# Computed substitutions at the interface between a minibinder and the nucleotide exchange factor GrpE

## The target and its site

The target was the nucleotide exchange factor GrpE from Actinomycetes, a partner of the Hsp70 chaperone DnaK; the sequence used may be only one domain of it. The binder was a minibinder of 82 residues. Every structure and every verdict in this section was computed: the judgements of binding rest on predicted complexes, and none was measured at the bench.

Target sequence: MTGPGEPAAAGPGEIASTASEEPVGMGPAGTEFAGTESAGTGEVLRRLDELTDLFRRRLQDDRDKRRLIEKLDERLSQAESGPFRQYLHPFVNGLALVLDRLDRYAGPDPEFIASIRAELLQLLSLHGVTEVPVSGAFDPSRHEAVGVREAPGTPPGTVLEVYSRGLAHGPWVFRPARVVVSAAPPETREARP

Starting binder sequence: MEVLKSTAEKDGDTVVVRWELKDDDTGEKFSAKFIRTKNEDTGEYEYRTKFKNEDGSFDTDISSEEYLKIFRMMMDEAEKLD

Co-folded model of the target and the binder:
Amino acid sequence: MTGPGEPAAAGPGEIASTASEEPVGMGPAGTEFAGTESAGTGEVLRRLDELTDLFRRRLQDDRDKRRLIEKLDERLSQAESGPFRQYLHPFVNGLALVLDRLDRYAGPDPEFIASIRAELLQLLSLHGVTEVPVSGAFDPSRHEAVGVREAPGTPPGTVLEVYSRGLAHGPWVFRPARVVVSAAPPETREARP
Amino acid sequence: MEVLKSTAEKDGDTVVVRWELKDDDTGEKFSAKFIRTKNEDTGEYEYRTKFKNEDGSFDTDISSEEYLKIFRMMMDEAEKLD
């Protein structure tokens, strides 16, 4: 799409992005690029701005097409995110095993190992794969407990140690962080088979 | 939480405990699988736990308190096979 390259008549360019001086419908994709100016109407159309470059030319009618576009956007988002995360899952888990080896290293030159670990984590982060946070309270959706220990003076359910780091891509958890968690003061009842 | 069914198996140094559970408040059923393995290099035990809803999904809505209570109870159950 051409949008932005064509200066419009009046101010240079931002407007209309410009596809021509068509009414609102082609002020596309995003809703309030650059904030809410005195530009035209159609706040809903501005809402679509970030998708405009992808879908703008296919819009024909206003309201009925908005609902269809919202449905397609949902499907497109799932199609782009789900397969991507599923496809990368084995790679990320494999890299996590390498990180685990680096974390367990106890030989000479720990600073060299730490630098390699940091580089690997930075590479993962560039692709949106980040560490699961492990400070604070235990979170079953992002953590896996591998042990429970009494820790007087610590609220129950607090992460005490990290056995292995977790990795996530936004809300998608590739691997939970494996942690040791503080125990509640015991009023333990026996399990019943 | 109520344990409706419990099985436990030991194969060498690996213990697997499987529970079927029912939430007393909601009546929802789910299962928990607890695996204890021995790391041959260090001699220490390693633990894995997985919860599964009755429909087979893994996104169980369990509070952290209940998770940890169940984990501790299943760990104790595994120790009985030693």

The modelled site on the target combined a nonpolar surface with a few charges. Phe138, Pro140, Ala145, Val146, Gly147, Val148 and Val181 supplied the nonpolar part, while Glu144 and Arg178 lay close together and carried opposite charges.

The starting binder met this surface with strand 4 and helix 1. On strand 4, binder Glu46 hydrogen-bonded to target Tyr163, Tyr47 packed against Val146, and Arg48 formed a salt bridge with Glu144 although it also lay near the like-charged Arg178. The backbones of Tyr47 and Thr49 hydrogen-bonded to Arg178 and Glu144, respectively. On helix 1, Ser64, Tyr67 and Leu68 all lay against Phe138. Ser64 and Tyr67 also touched Pro140, Tyr67 reached Ala145, and Leu68 reached Val181. The side chain of Tyr67 hydrogen-bonded to the backbone of Ala145, and Phe71 covered the stretch from Ala145 to Val148.

Each step below was built on the best design so far and compared with it.

## Helix 1 and strand 4 against the nonpolar surface

The first step was S64A, on helix 1 of the binder. The variant was scored against the starting design, and its predicted binding was judged better, so it was carried forward. Ala64 kept the contacts that Ser64 had made with the target's Phe138 and Pro140, while the pose as a whole shifted. The loss of a polar hydroxyl beside two nonpolar residues may have helped, though the unchanged contacts do not establish this.

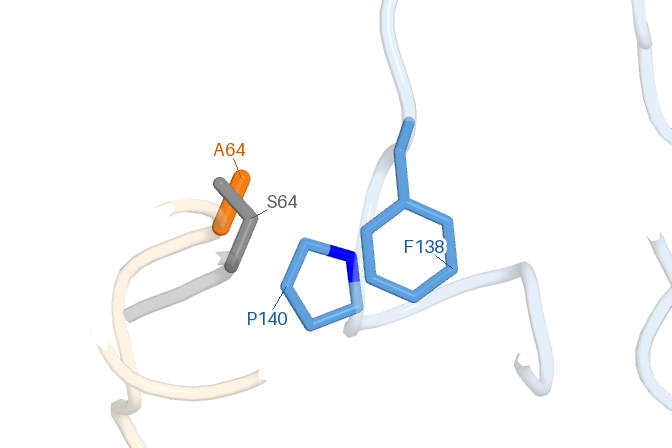
Close-up of S64A, with the old side chain in gray, the new one in orange and the target's Phe138 and Pro140 in blue. Dashes in these pictures mark polar contacts in a single prediction; the text goes by what most predictions agree on, which may be fewer bonds.

The second step combined Y47F + Y67M + F71T. With the best design so far as the point of comparison, the predicted outcome was a large loss, and the variant was set aside. Before the change, Tyr47 had packed on Val146, Tyr67 had packed on Phe138, Pro140 and Ala145 and hydrogen-bonded to the backbone of Ala145, and Phe71 had covered Ala145 to Val148. Afterwards the model gave no reliable placement for any of the three. Together the substitutions removed two hydroxyls and two aromatic rings, which probably weakened the interface, but this step could not apportion the blame.

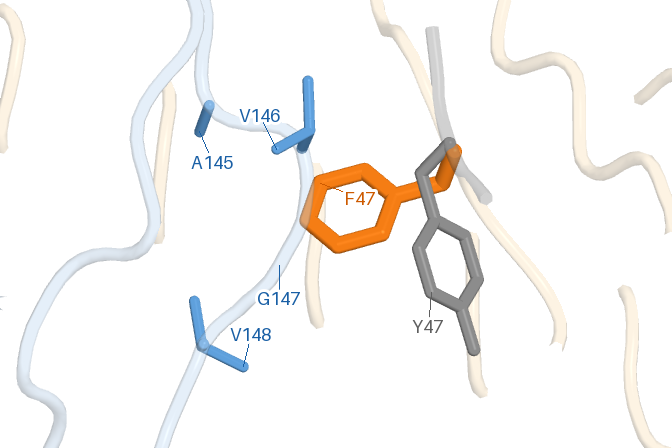
Close-up of Y47F, the variant laid onto the earlier design's pose, with the target's Ala145, Val146, Gly147 and Val148.

The third step tested Y67V alone. Predicted binding deteriorated sharply relative to the best design so far, which was retained. Tyr67 had combined broad packing on the target's Phe138, Pro140 and Ala145 with a hydrogen bond to the backbone of Ala145. Valine is smaller, has no ring and cannot form a side-chain hydrogen bond, so it was probably a poor substitute on both counts. No dependable pose was predicted for it.

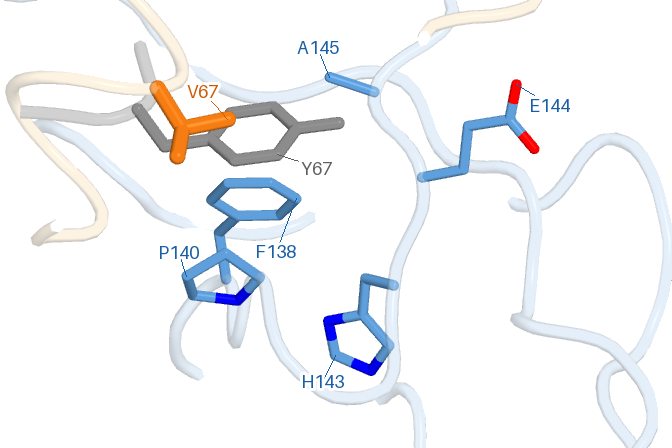
Close-up of Y67V, with the target's Phe138, Pro140, His143, Glu144 and Ala145.

## Strand 3 and the Phe71 contact

The next step was K29L, on strand 3 of the binder. The variant was expected to bind the target about as well as the best design so far, which was kept. Neither Lys29 nor Leu29 made a steady contact with the target, so exchanging a charged side chain for a nonpolar one probably mattered little here, even though the modelled pose moved.

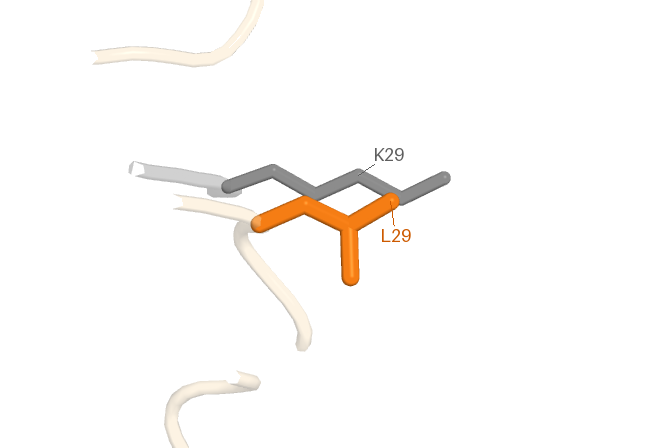
Close-up of K29L, where no target residue lies near enough to be drawn.

Attention then returned to helix 1 with F71L. The variant's interface with the target was predicted to bind worse, and the substitution was not kept. Phe71 had packed on the target's Ala145, Val146, Gly147 and Val148; Leu71 held on only to Ala145 and Val148. Both side chains are nonpolar, so the likelier reason was the loss of the broad aromatic ring.

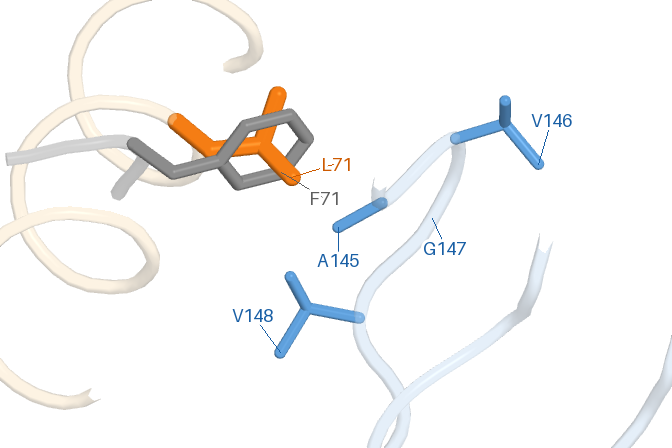
Close-up of F71L, with the target's Ala145, Val146, Gly147 and Val148.

F34L, on strand 3, exchanged the same pair of residue types at a different place. Its predicted consequence for complex formation was no clear difference, and the best design so far stood. Position 34 had no steady contact with the target before or after the change. The pose shifted and binder Arg72 came to rest on the target's Val148, but this extra contact brought no predicted benefit. Phenylalanine was probably less critical here because it did not face the target.

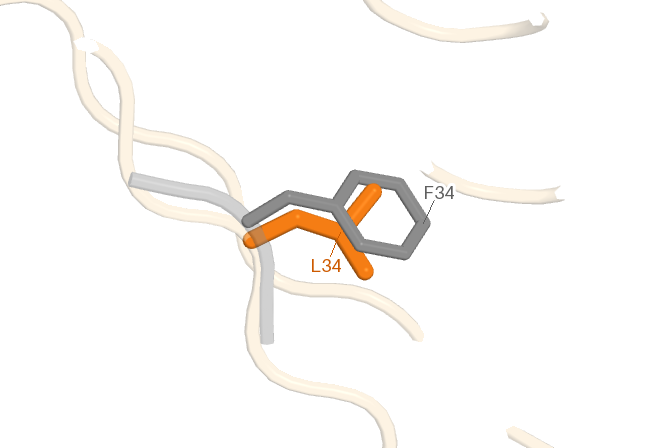
Close-up of F34L, where no target residue lies near enough to be drawn.

## Strand 4 and the charged pair

Y47W enlarged the aromatic side chain on strand 4. Scored against the best design so far, the variant was judged worse in predicted binding and was dropped. Trp47 still packed on the target's Val146, and its backbone gained a hydrogen bond to Arg178. In the shifted pose, however, binder Arg48 no longer packed on Glu144. The bulk of tryptophan may have disturbed its neighbour, at a cost the new hydrogen bond did not repay.

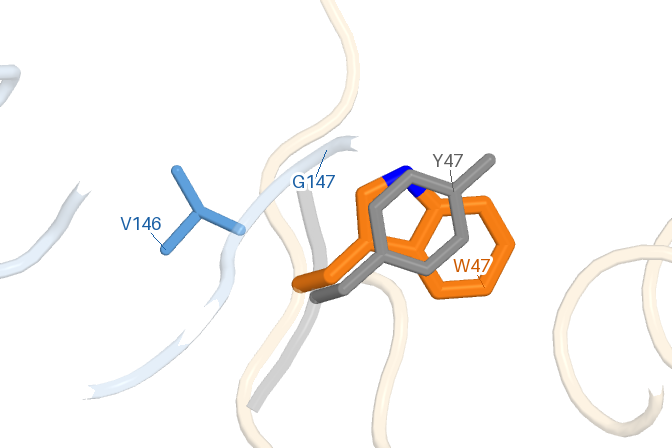
Close-up of Y47W, with the target's Val146 and Gly147.

R48K kept the positive charge at the neighbouring position. Compared with the best design so far, the predicted outcome was a loss, and arginine was retained. Arg48 had packed on Glu144 and formed a salt bridge with it, while lying close to the like-charged Arg178. Lys48 made only light contact with both target residues, and the salt bridge was gone. A positive charge alone was apparently not enough; the larger head group of arginine probably suited Glu144 better.

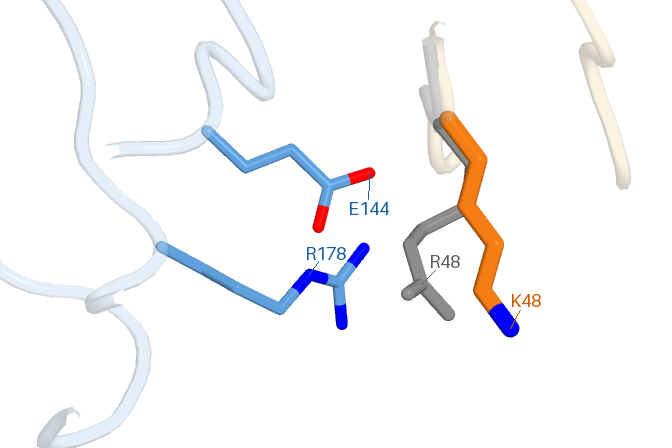
Close-up of R48K, with the target's Glu144 and Arg178.

F71M placed a long, flexible nonpolar side chain on helix 1. Predicted binding deteriorated against the best design so far, which remained in place. Met71 still packed on the target's Ala145, Val146 and Val148 but lost Gly147. The pose also moved, and the backbone hydrogen bond from binder Thr49 to Glu144 disappeared. As with leucine, a nonpolar side chain without a ring appeared to be an incomplete replacement.

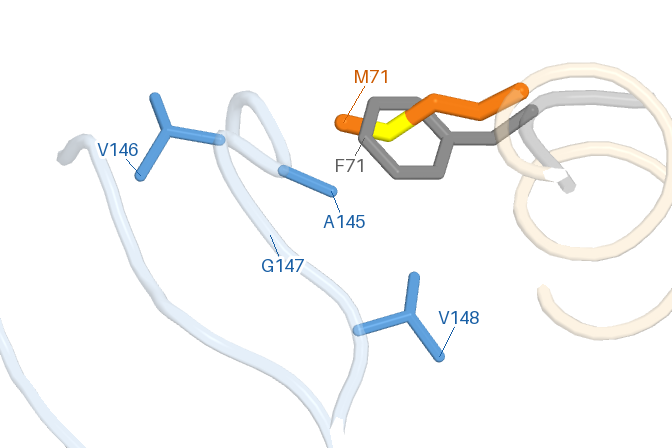
Close-up of F71M, with the target's Ala145, Val146, Gly147 and Val148.

F71I tried a branched side chain at the same position. The variant was expected to bind the target much less tightly than the best design so far, and it was rejected. The four contacts made by Phe71, from Ala145 to Val148, had no trustworthy counterpart in the model of Ile71. Isoleucine is nonpolar but smaller and not aromatic, which probably left this part of the target poorly covered.

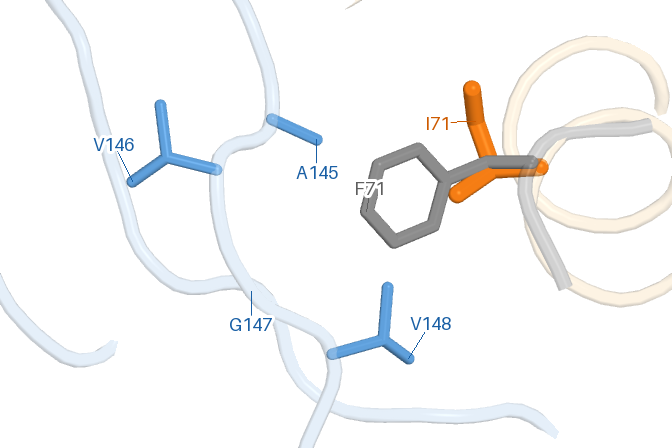
Close-up of F71I, with the target's Ala145, Val146, Gly147 and Val148.

## The loop before helix 1

The following step joined T49S + F58R + E77Q, on strand 4, in the loop before helix 1 and on helix 1 itself. The variant's interface with the target was predicted to bind better, and all three substitutions were carried forward. Ser49 kept the backbone hydrogen bond to Glu144 that Thr49 had made, and its side chain added one to the backbone of Ala145. Phe58 had made no steady contact, whereas Arg58 lightly touched the target's Pro140, Ser141, Val173, Arg175 and Pro176. Position 77 stayed free of steady contacts. The added polar contacts may have contributed, but the pose shifted and the three effects were not separated.

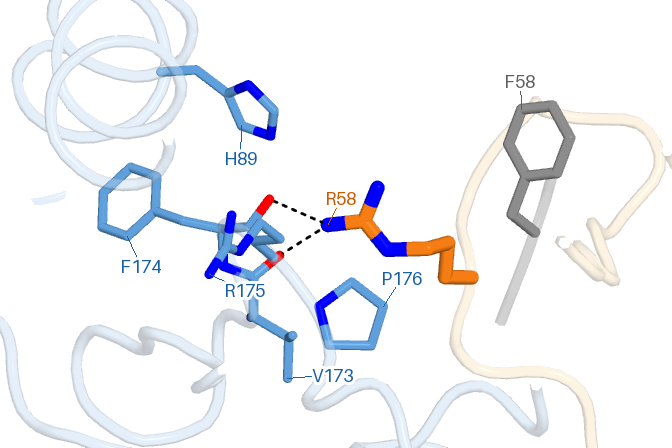
Close-up of F58R, with the target's His89, Val173, Phe174, Arg175 and Pro176.

F71L was then repeated in this new background. Its predicted consequence for complex formation was a large loss, so Phe71 was kept. As before, leucine held Ala145 and Val148 but gave up Val146 and Gly147, in keeping with a need for the aromatic ring. The contacts do not show why the penalty was larger this time.

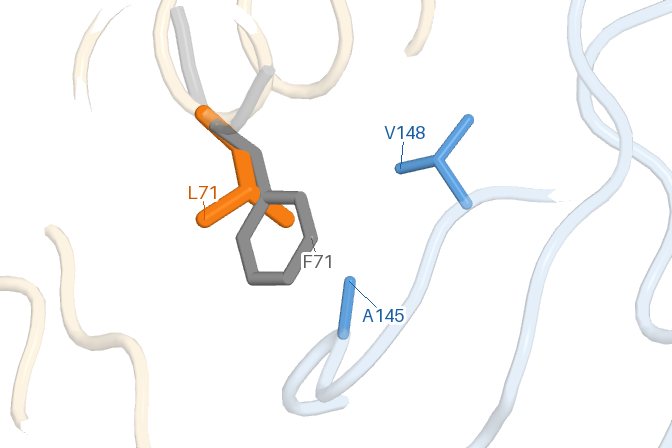
Close-up of F71L, the old binder laid onto the new pose, with the target's Ala145 and Val148.

D59H changed the residue next to Arg58. Scored against the best design so far, the variant was judged better in predicted binding and became the new reference. Neither Asp59 nor His59 made a steady contact with the target. Nearby, though, the side chain of binder Arg58 now hydrogen-bonded to the backbones of Pro140 and Ser141, and binder Thr60 packed on Ser141. Removing a negative charge beside Arg58 may have left the arginine freer to engage the target.

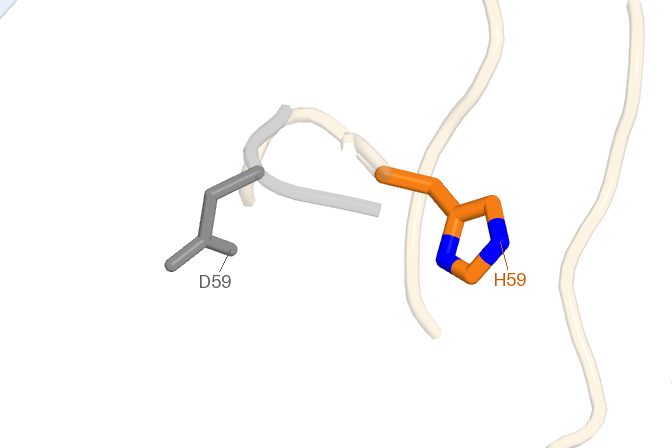
Close-up of D59H, the old binder laid onto the new pose, where no target residue lies near enough to be drawn.

## Helix 1 near Arg189

R72A removed a positive charge from helix 1. With the best design so far as the point of comparison, the predicted outcome was a wash, and the substitution was not adopted. Arg72 had lain close to the target's Arg189, a like charge, and Ala72 made no steady contact. Relieving that repulsion might have been expected to help, but any such effect was too small to show.

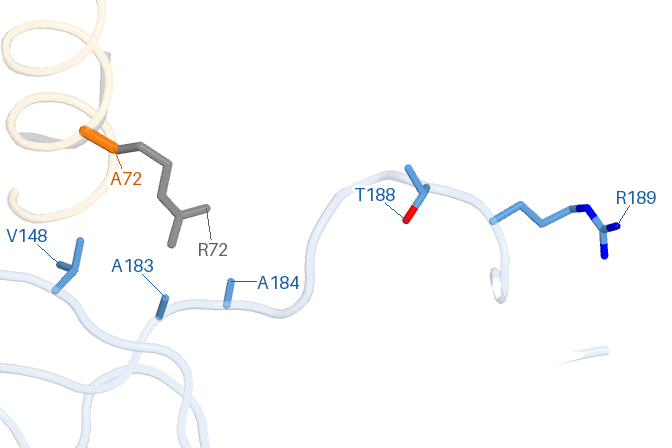
Close-up of R72A, with the target's Val148, Ala183, Ala184, Thr188 and Arg189.

R72E went further and reversed the charge. Predicted binding held steady against the best design so far, which was left unchanged. Glu72 packed on the target's Val148, but no salt bridge with Arg189 appeared in the model. Opposite charges alone were apparently insufficient to create a useful contact here.

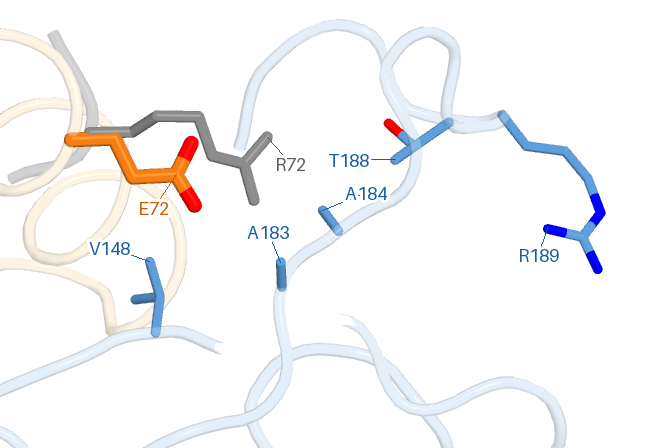
Close-up of R72E, with the target's Val148, Ala183, Ala184, Thr188 and Arg189.

Y67F removed only the hydroxyl from Tyr67. The variant was expected to bind the target far less tightly than the best design so far, and tyrosine was kept. Phe67 still packed on Phe138, Pro140 and Ala145, but the hydrogen bond to the backbone of Ala145 was lost. Also gone were the backbone hydrogen bond from binder Ser49 to Glu144 and the packing of binder Arg58 on Pro176. Because the ring contacts survived, the missing hydroxyl was the likeliest origin of the loss.

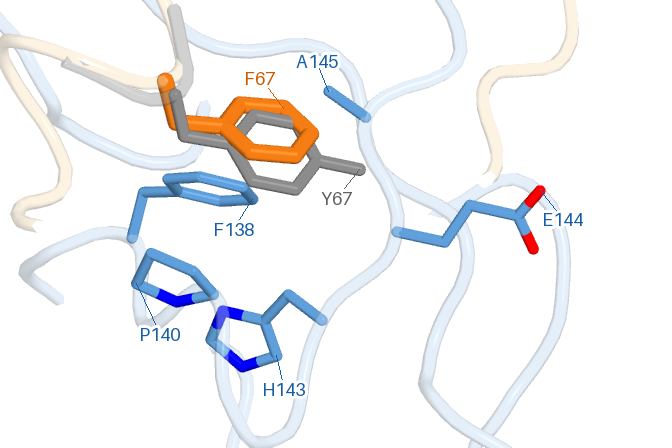
Close-up of Y67F, with the target's Phe138, Pro140, His143, Glu144 and Ala145.

## Ser49 and Arg58 revisited

S49Y put a large aromatic side chain on strand 4. The variant's interface with the target was predicted to bind worse, and Ser49 was retained. The backbone hydrogen bond to Glu144 remained, but the one from the serine side chain to the backbone of Ala145 did not. Binder Phe71 also lost its packing on Ala145 and Val146. Tyrosine has a hydroxyl too, so its size was the more probable problem.

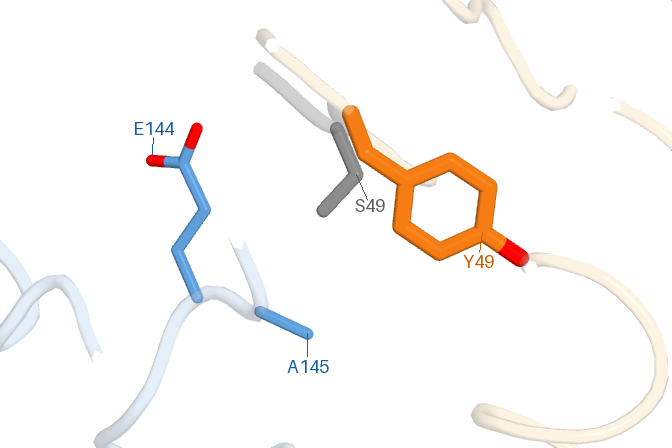
Close-up of S49Y, with the target's Glu144 and Ala145.

R58L replaced the loop arginine with a nonpolar side chain. Its predicted consequence for complex formation was a large loss, and Arg58 stayed. Arg58 had hydrogen-bonded to the backbones of Pro140 and Ser141 and packed on Pro176; Leu58 only grazed Pro140 and Ser141. Leucine cannot form side-chain hydrogen bonds, which probably accounts for much of the difference.

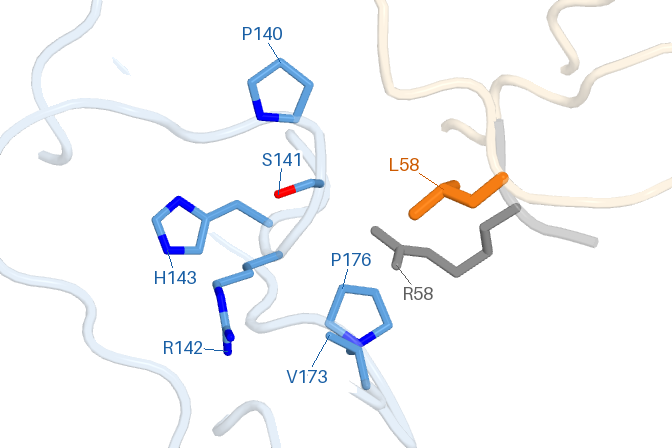
Close-up of R58L, with the target's Pro140, Ser141, Arg142, His143, Val173 and Pro176.

The overall best was therefore the design reached with D59H, which differed from the start by S64A + T49S + F58R + E77Q + D59H. It was predicted to bind far better than the starting design, through a confidently modelled interface.

Final binder sequence: MEVLKSTAEKDGDTVVVRWELKDDDTGEKFSAKFIRTKNEDTGEYEYRSKFKNEDGSRHTDISAEEYLKIFRMMMDQAEKLD

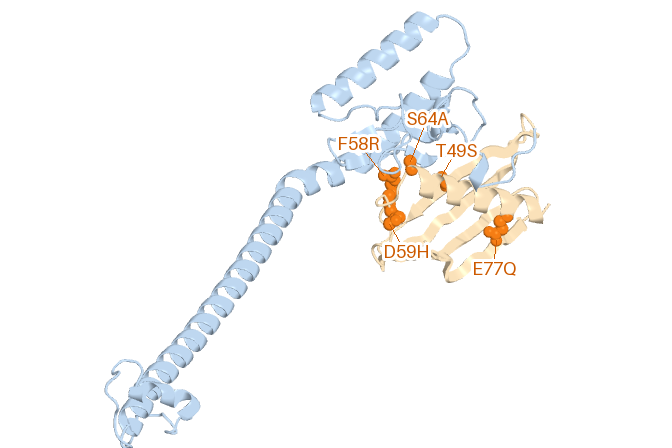
The whole final complex, with the target in pale blue, the binder in pale orange and the side chains that differ from the start as orange spheres.

## What this target wants from a binder

The predictions favored a binder that covers the nonpolar surface closely and also satisfies the polar backbone at its edge. Helix 1 carried much of this work. Position 67 called for tyrosine: valine failed, and phenylalanine failed even with its packing intact, so both ring and hydroxyl appeared to count. Position 71 called for phenylalanine over Ala145 to Val148. Leucine, methionine and isoleucine were all predicted to be worse, and threonine was tried only within a losing combination. At position 64, alanine was favored over serine beside Phe138 and Pro140.

On strand 4, arginine was preferred to lysine at position 48, where it paired with Glu144. Tyrosine was preferred to tryptophan at position 47; phenylalanine there was never tested alone. Position 49 suited a small side chain. Serine could hydrogen-bond to the backbone of Ala145 and tyrosine was worse, but the advantage of serine over threonine was not isolated.

In the loop, arginine at position 58 was strongly favored over leucine once histidine was in place at position 59. Its original gain over phenylalanine came with two other substitutions and remains unresolved. Histidine was favored over aspartate at position 59 despite making no contact of its own, a reminder that a neighbour can matter indirectly.

Positions 29, 34 and 72 tolerated the changes tried and offered little predicted return. The main things to avoid were trimming the aromatic residues on helix 1, removing the Tyr67 hydroxyl, crowding strand 4 with bulk, and replacing the loop arginine with a nonpolar side chain.